The target is CdiI, with the sequence: MKELFEVIFEGVNTSRLFFLLKEIESKSDRIFDFNFSEDFFSSNVNVFSELLIDSFLGFNGDLYFGVSMEGFSVKDGLKLPVVLLRVLKYEGGVDVGLCFYMNDFNSAGKVMLEFQKYMNGISADFGFENFYGGLEPASDQETRFFTNNRLGPLL

The starting nanobody, numbered sequentially along its chain, is: EVQLVESGGGLVQPGGSLRLSCAASGFIFFAKDWSWVRQAPGKGLEWVATIGPIPGVIDYVDSVKGRFTISRDNAKKSLYLQMNSLRAEDTAVYYCAKPHGGYYSFDYRGQGTLVTVSS

Predicted complex (target, then binder):
């Protein structure tokens, strides 16, 4: 049985959200199948735009949107066929999550270490409070491969 | 607040069909696995089926394969279980559930809906 894994950019600086999403988008061949929790944006969407992000941030209340990403390159030579991205806005902030399936735990561990390197490498440019990854839900300590630059119990 | 509400249970004769529904509210439905589990009278929880957010990621316990079909509707934040060719041993309270790192560990579970298969 495939396991669902995720990595989280927690507490994203909202002034940098559009740029973070464009950076993440740039690692994929394309994005598609936008899914919205609320009716805040009415256009067909196949790229992240400032208008979409401004509308999301301007909505009063908690909400999310999600999108599928095809051909996501964690690094050169390491490509995930489908990654699901979610952007969650809540009273305390904004989180960006990526989730994906892996067939085996050893392969997942290698992918998680590459995500940790990637997320750490862009942290100064895009401003987020924490980053972590693990088995879904990665918010639990028991399911973590990493929190920031520390390895979790699953590695 | 996170809520899961099951519906569609009832009394049905062997060989009959029922369709269960689960409405999710107060949390992200997209990008998560969702499961049906059941509890027969006097027994523990049994995992029935799981559906993932990526098409084609579906699994069933062997005893329901070919008879039950799990599905989801992300826009309605809803999970479904179509149960065909029902048998007496399918009698149970059915719950929708959010799995936690595996099919036998669950973060959230609704109140359940009773399915009784009897002559």
């Amino acid at each position: 049985m495939k396991e669902l894994f995720e990595v989280i950019f927690e507490g994203v600086n909202t002034s940098r959200l559009f740029f973070l999403l464009k950076e993440i988008e740039s690692k994929s061949d394309r994005i598609f199948d936008f899914n919205f929790s609320e009716d805040f944006f009415s256009s067909n969407v196949n790229v992240f735009s400032e208008l979409l992000i401004d509308s999301f941030l301007g909505f009063n209340g908690d909400l999310y949107f999600g999108v599928s990403m095809e051909g996501f390159s964690v690094k050169d030579g390491l490509k995930l066929p489908v990654v699901l991205l979610r952007v969650l806005k809540y009273e305390g902030g904004v989180d960006v999550g990526l989730c994906f399936y892996m067939n085996d735990f050893n392969s997942a561990g290698k992918v998680m270490l590459e995500f940790q390197k990637y997320m750490n490498g862009i942290s100064a440019d895009f401003g987020f409070e924490n980053f972590y990854g693990g088995l879904e839900p990665a918010s639990d300590q028991e399911t973590r491969f990493f929190t920031n630059n520390r390895l979790g119990p699953l590695l | 607040e996170v809520q899961l509400v099951e519906s569609g249970g009832g009394l049905v004769q062997p060989g009959g069909s029922l369709r269960l529904s689960c409405a999710a509210s107060g949390f992200i439905f997209f990008a998560k696995d969702w499961s049906w589990v059941r509890q027969a009278p006097g027994k523990g929880l049994e995992w029935v089926a799981t559906i993932g957010p990526i098409p084609g990621v579906i699994d069933y316990v062997d005893s329901v394969k070919g008879r039950f079909t799990i599905s989801r509707d992300n826009a309605k934040k809803s999970l479904y279980l179509q149960m065909n060719s029902l048998r007496a041993e399918d009698t149970a309270v059915y719950y929708c559930a959010k799995p936690h790192g595996g099919y036998y560990s669950f973060d959230y579970r609704g109140q359940g809906t009773l399915v009784t298969v009897s002559s």

All structures and binding effects described here are computed predictions rather than laboratory measurements.

The first step changes binder Asp33 to Trp in CDR1, where the aspartate lies against target Leu4 and hydrogen-bonds to target Tyr101. With this mutation, the complex is predicted to form less readily than with the reference, meaning the best design so far, here the starting one. The mutant has no reliable placement on CdiI, probably because the bulky indole sacrifices a polar contact and crowds its neighbours.

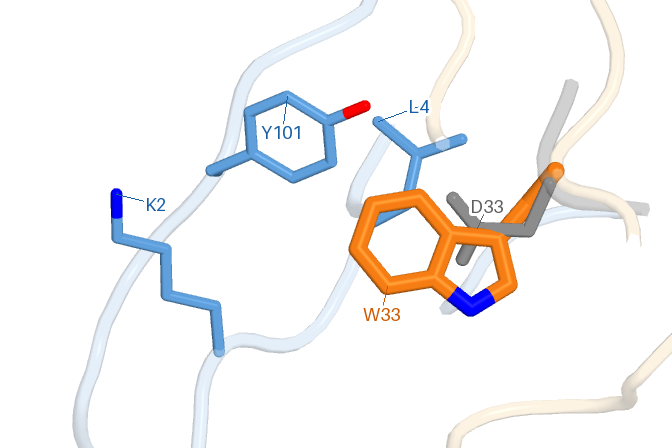
Asp33 to Trp, with the old side chain in gray, the new one in orange, and target Lys2, Leu4 and Tyr101 in blue. Throughout, dashed lines are the polar contacts of just the one model drawn; some don't hold up in repeat predictions, and the text doesn't count them.

In CDR2, binder Gly52, which only grazes target Tyr101, becomes Tyr. The mutant is expected to bind less avidly than the reference. No convincing complex emerges, which suggests that the loop needs glycine's small size or backbone freedom.

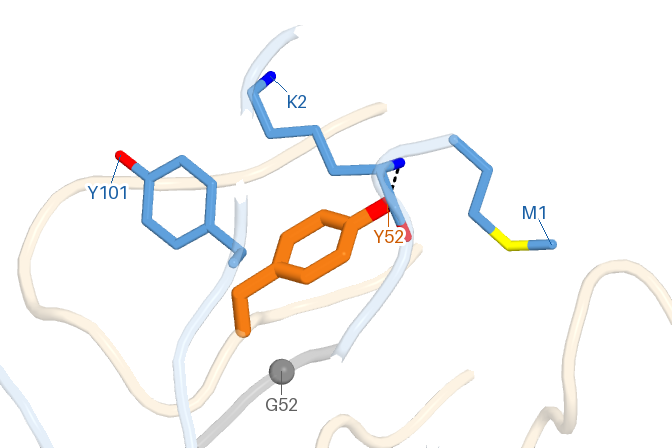
Gly52 to Tyr, with target Met1, Lys2 and Tyr101.

Binder Phe30 to Ser replaces a CDR1 ring that rests on target Asn35, Tyr64, Gly66 and Leu84. In the prediction, this variant performs worse than the reference. Its binding mode is uncertain, but serine presumably cannot cover the surface that the ring buries.

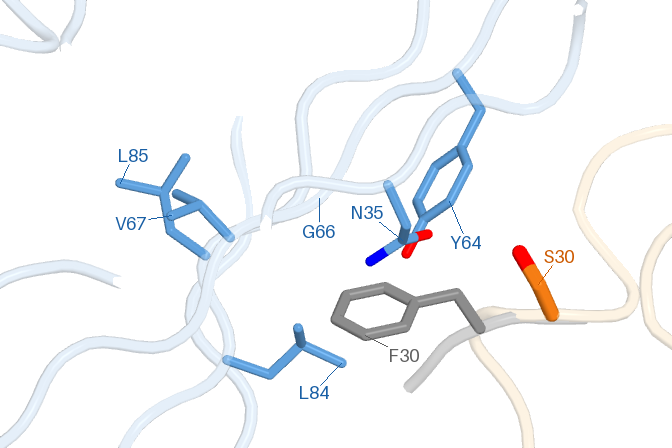
Phe30 to Ser, with target residues including Asn35, Tyr64, Gly66 and Leu84.

Binder Ile54, in CDR2, sits against target Val82, Leu84 and Tyr101. If it becomes Met, the complex is expected to form less readily. The modelled binder finds no settled position, so hydrophobicity alone seems insufficient, and these target strands may prefer a stiffer, branched side chain.

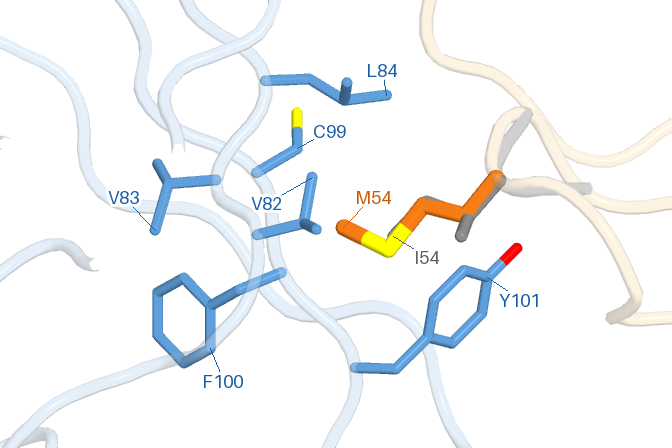
Ile54 to Met, with target residues including Val82, Leu84 and Tyr101.

Binder Pro99 to Leu alters a CDR3 residue in only glancing contact with target Glu136. This mutant is predicted to bind less avidly than the reference. It cannot be placed with confidence, and so slight a contact hardly explains why. Proline may instead hold the loop in shape.

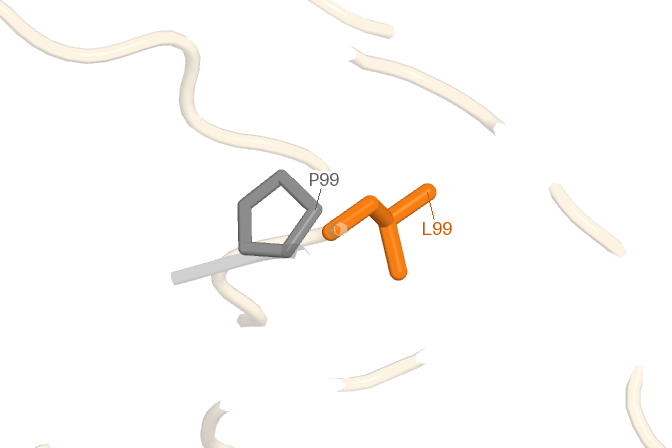
Pro99 to Leu, with no target residue near enough to be drawn.

Binder Pro53 to Leu affects a CDR2 residue that leans on target Leu84 and Tyr101. The variant is computed to perform worse than the reference, which remains the starting design. There is no dependable structure to inspect, but leucine's shape may fit this spot poorly.

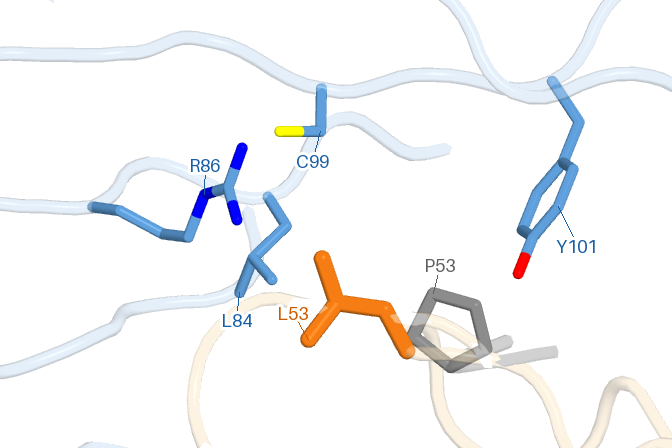
Pro53 to Leu, with target Leu84, Arg86, Cys99 and Tyr101.

Binder Ser105, in CDR3, makes no lasting contact with CdiI. If it becomes Tyr, the complex is predicted to form more readily, and this variant becomes the reference. Tyr105 hydrogen-bonds to target Glu142, and the backbone of binder Gly102 gains a hydrogen bond to target Glu3. The longer side chain probably delivers a hydroxyl to a carboxylate beyond serine's reach.

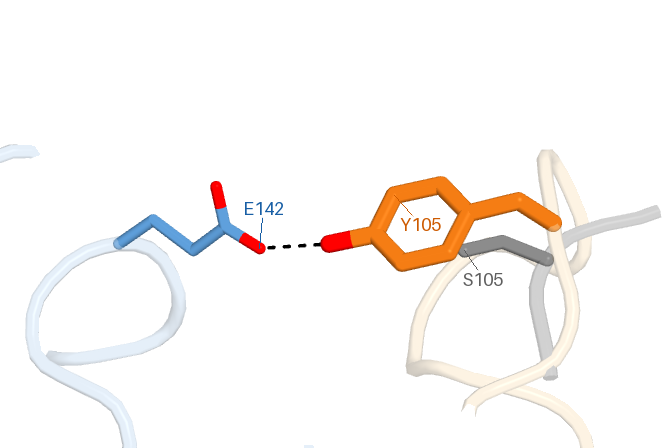
Ser105 to Tyr, with target Glu142.

The next step changes binder Pro53 to Ile, where the proline now touches target Leu4, Leu84 and Tyr101. The mutant is expected to bind more avidly than the reference and is carried forward. Ile53 keeps those contacts, adds target Cys99 and forms a backbone hydrogen bond to target Tyr101. Elsewhere, binder Phe30 reaches target Phe65, while binder Ile54 leaves target Leu84 and binder His100 loses its packing against target Asp140 and Thr143. Replacing proline frees a backbone NH, but leucine does that too, so isoleucine's branching near the backbone probably matters.

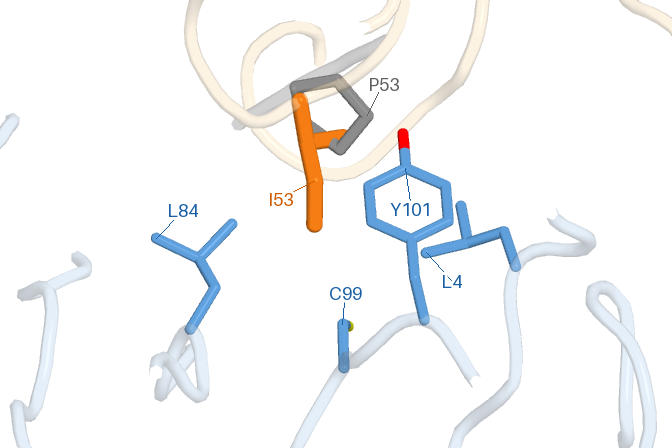
Pro53 to Ile, with target Leu4, Leu84, Cys99 and Tyr101.

Binder Tyr103 to Lys changes a CDR3 residue that touches target Met1 in the starting design but has no stable partner in the reference. The variant is predicted to perform better, and Lys103 is kept. The lysine has no stable partner in this comparison either, though a hydrogen bond from the binder's Gly102 backbone to target Glu3 appears again. Direct contacts do not explain the gain, but general attraction to acidic target residues may contribute.

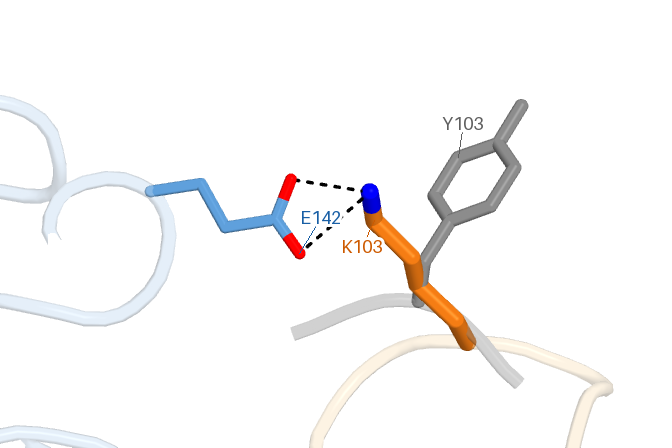
Tyr103 to Lys, with target Glu142.

Binder His100, in CDR3, lies against target Pro137 and Glu142 and hydrogen-bonds to target Asp140 and Glu142. With His100 changed to Tyr, the complex is expected to form more readily, so the mutation joins the reference. Tyr100 keeps the bond to Asp140 and packs against target Pro137, Asp140 and Thr143, giving up Glu142. Binder Gly102 loses its hydrogen bond, but binder Asp107 no longer sits near the like charges of target Glu136 and Asp140. Better ring packing and reduced repulsion may both help.

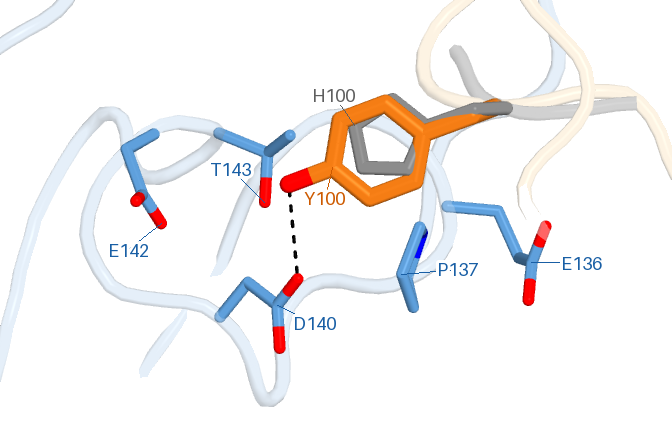
His100 to Tyr, with target Glu136, Pro137, Asp140, Glu142 and Thr143.

Binder Lys98 to His replaces a CDR3 residue that forms a salt bridge with target Glu136. The mutant is predicted to bind far less avidly than the reference. It has no well-defined position on the target, probably because histidine, shorter and mostly neutral, cannot sustain the bridge.

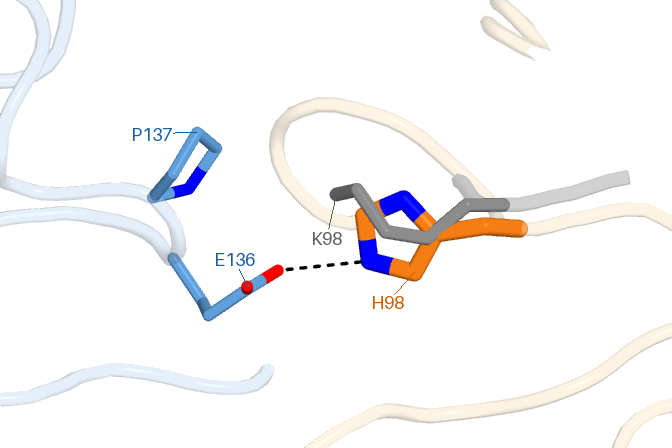
Lys98 to His, with target Glu136 and Pro137.

Binder Gly52 to Leu returns to the CDR2 glycine, which now brushes target Met1 and Tyr101. This variant is computed to perform far worse than the reference. As with tyrosine, no trustworthy complex results, suggesting that bulk is unwelcome here whether aromatic or aliphatic.

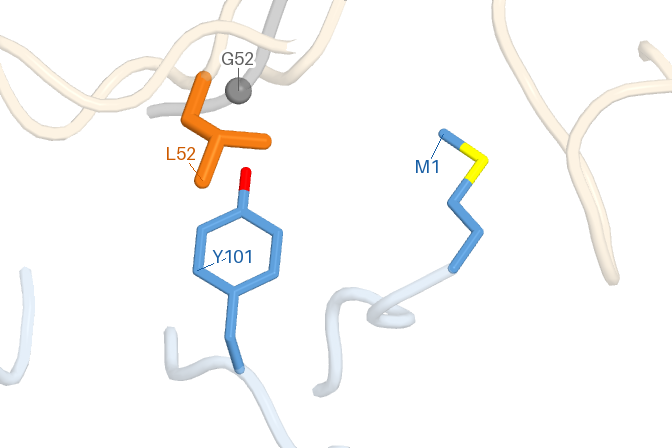
Gly52 to Leu, with target Met1 and Tyr101.

Binder Val57, in CDR2, contacts target Met1 and Tyr101. If it becomes Tyr, the complex is predicted to form about as readily, and the reference keeps valine. Tyr57 stays on Tyr101 and trades Met1 for packing and a hydrogen bond with target Lys2, apparently an even exchange.

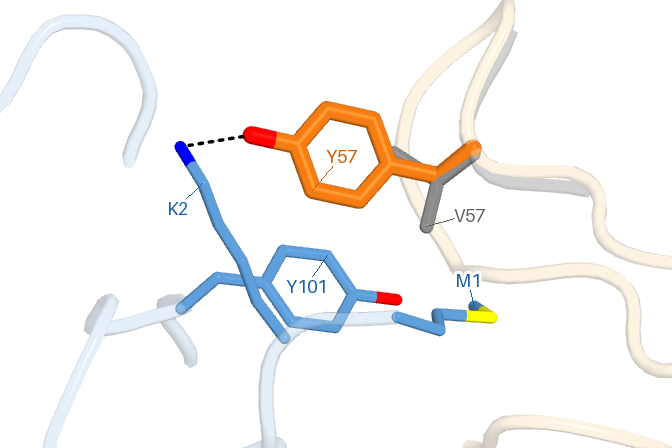
Val57 to Tyr, with target Met1, Lys2 and Tyr101.

Binder Tyr100 to Phe alters the CDR3 residue that covers target Pro137, Asp140 and Thr143 and hydrogen-bonds to Asp140. The mutant is expected to bind far less avidly than the reference, and its placement is uncertain. Histidine and tyrosine can both donate a side-chain hydrogen bond while phenylalanine cannot, so the link to Asp140 is probably important.

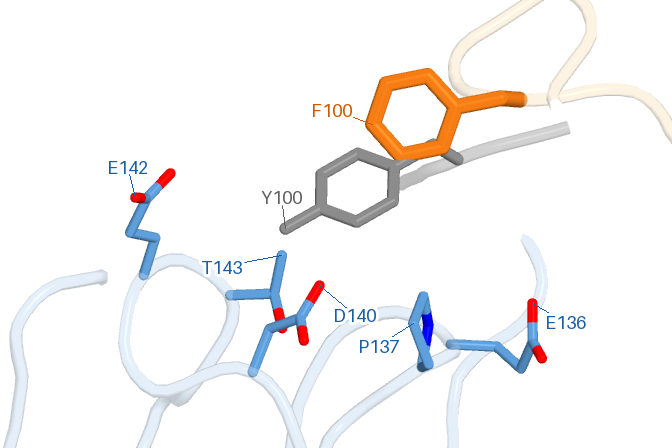
Tyr100 to Phe, with target Glu136, Pro137, Asp140, Glu142 and Thr143.

Binder Phe30 to Ile replaces the CDR1 ring, which now spans target Asn35, Tyr64, Phe65, Gly66, Leu84 and Arg86. In the prediction, the variant performs far worse than the reference. Ile30 touches only target Ser37 and Tyr64. Binder Ala31 and Trp47 pick up contacts, but binder Ile28 loses target Arg86 and Leu88. Together with the serine result, this suggests that the patch needs a broad, flat ring.

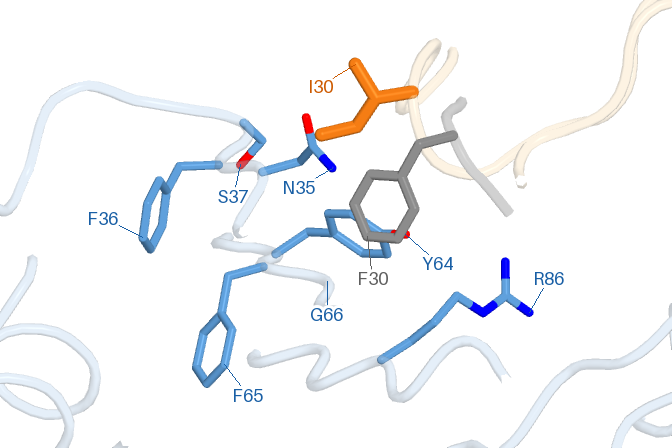
Phe30 to Ile, with target residues including Asn35, Ser37, Tyr64 and Arg86.

Binder Ile53, in CDR2, nestles among target Leu4, Leu84, Cys99 and Tyr101. If it becomes Val, the complex is expected to form less readily, so isoleucine stays. Valine preserves the backbone hydrogen bond to Tyr101 and most of the packing but falls short of Cys99. Isoleucine's extra carbon probably completes the fit.

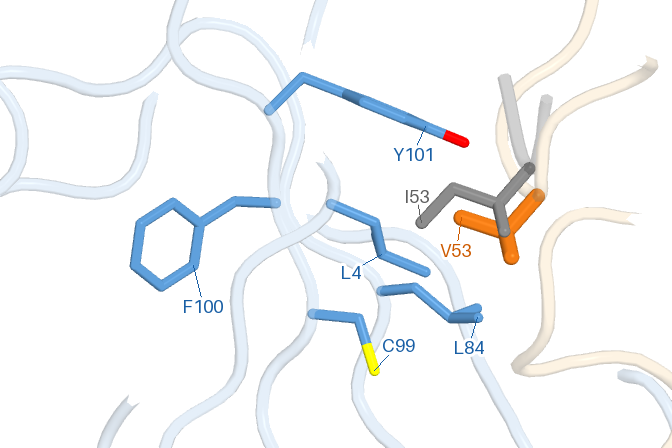
Ile53 to Val, with target Leu4, Leu84, Cys99, Phe100 and Tyr101.

The highest-ranked design combines Ser105 to Tyr, Pro53 to Ile, Tyr103 to Lys and His100 to Tyr. It is predicted to bind far better than the starting nanobody, with a confidently modelled interface.

Its sequence is: EVQLVESGGGLVQPGGSLRLSCAASGFIFFAKDWSWVRQAPGKGLEWVATIGIIPGVIDYVDSVKGRFTISRDNAKKSLYLQMNSLRAEDTAVYYCAKPYGGKYYFDYRGQGTLVTVSS

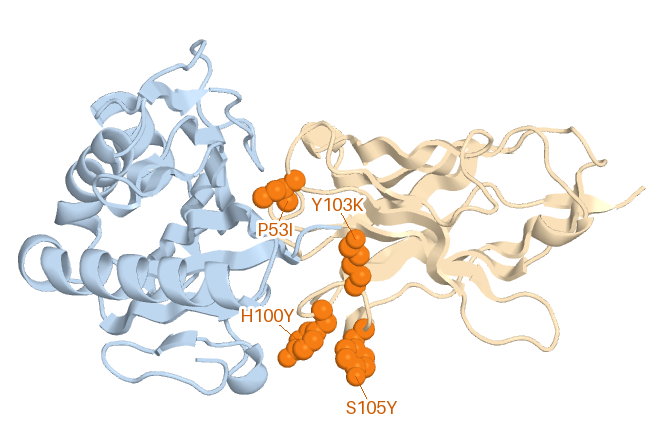
The whole final complex, with the target in pale blue, the binder in pale orange and the side chains that differ from the start as orange spheres.

On CdiI's strands, the predictions favor closely fitted hydrophobic side chains. Binder Phe30 supplies an aromatic ring against target Tyr64, Gly66 and Leu84, with binder Ile28 alongside. Around target Tyr101, the preferred binder residues are Ile53, Ile54 and the small, hydrogen-bonding Asp33, while position 57 accepts valine or tyrosine.

Along the target's acidic stretch, the predictions favor positive charge and hydrogen-bond donors: binder Lys98 for target Glu136, binder Tyr100 for target Asp140 and, less certainly, binder Tyr105, whose bond to target Glu142 does not persist in the final model. Binder Lys103 is also preferred and touches target Met1 in that model, although the reason for its benefit is unclear.

The predictions argue against adding bulk at binder positions 33 and 52, removing the ring at 30, the charge at 98 or the donor at 100, and replacing Pro99 with leucine. Even similar hydrophobic residues, such as leucine or valine at 53 and methionine at 54, are expected to bind less well than isoleucine.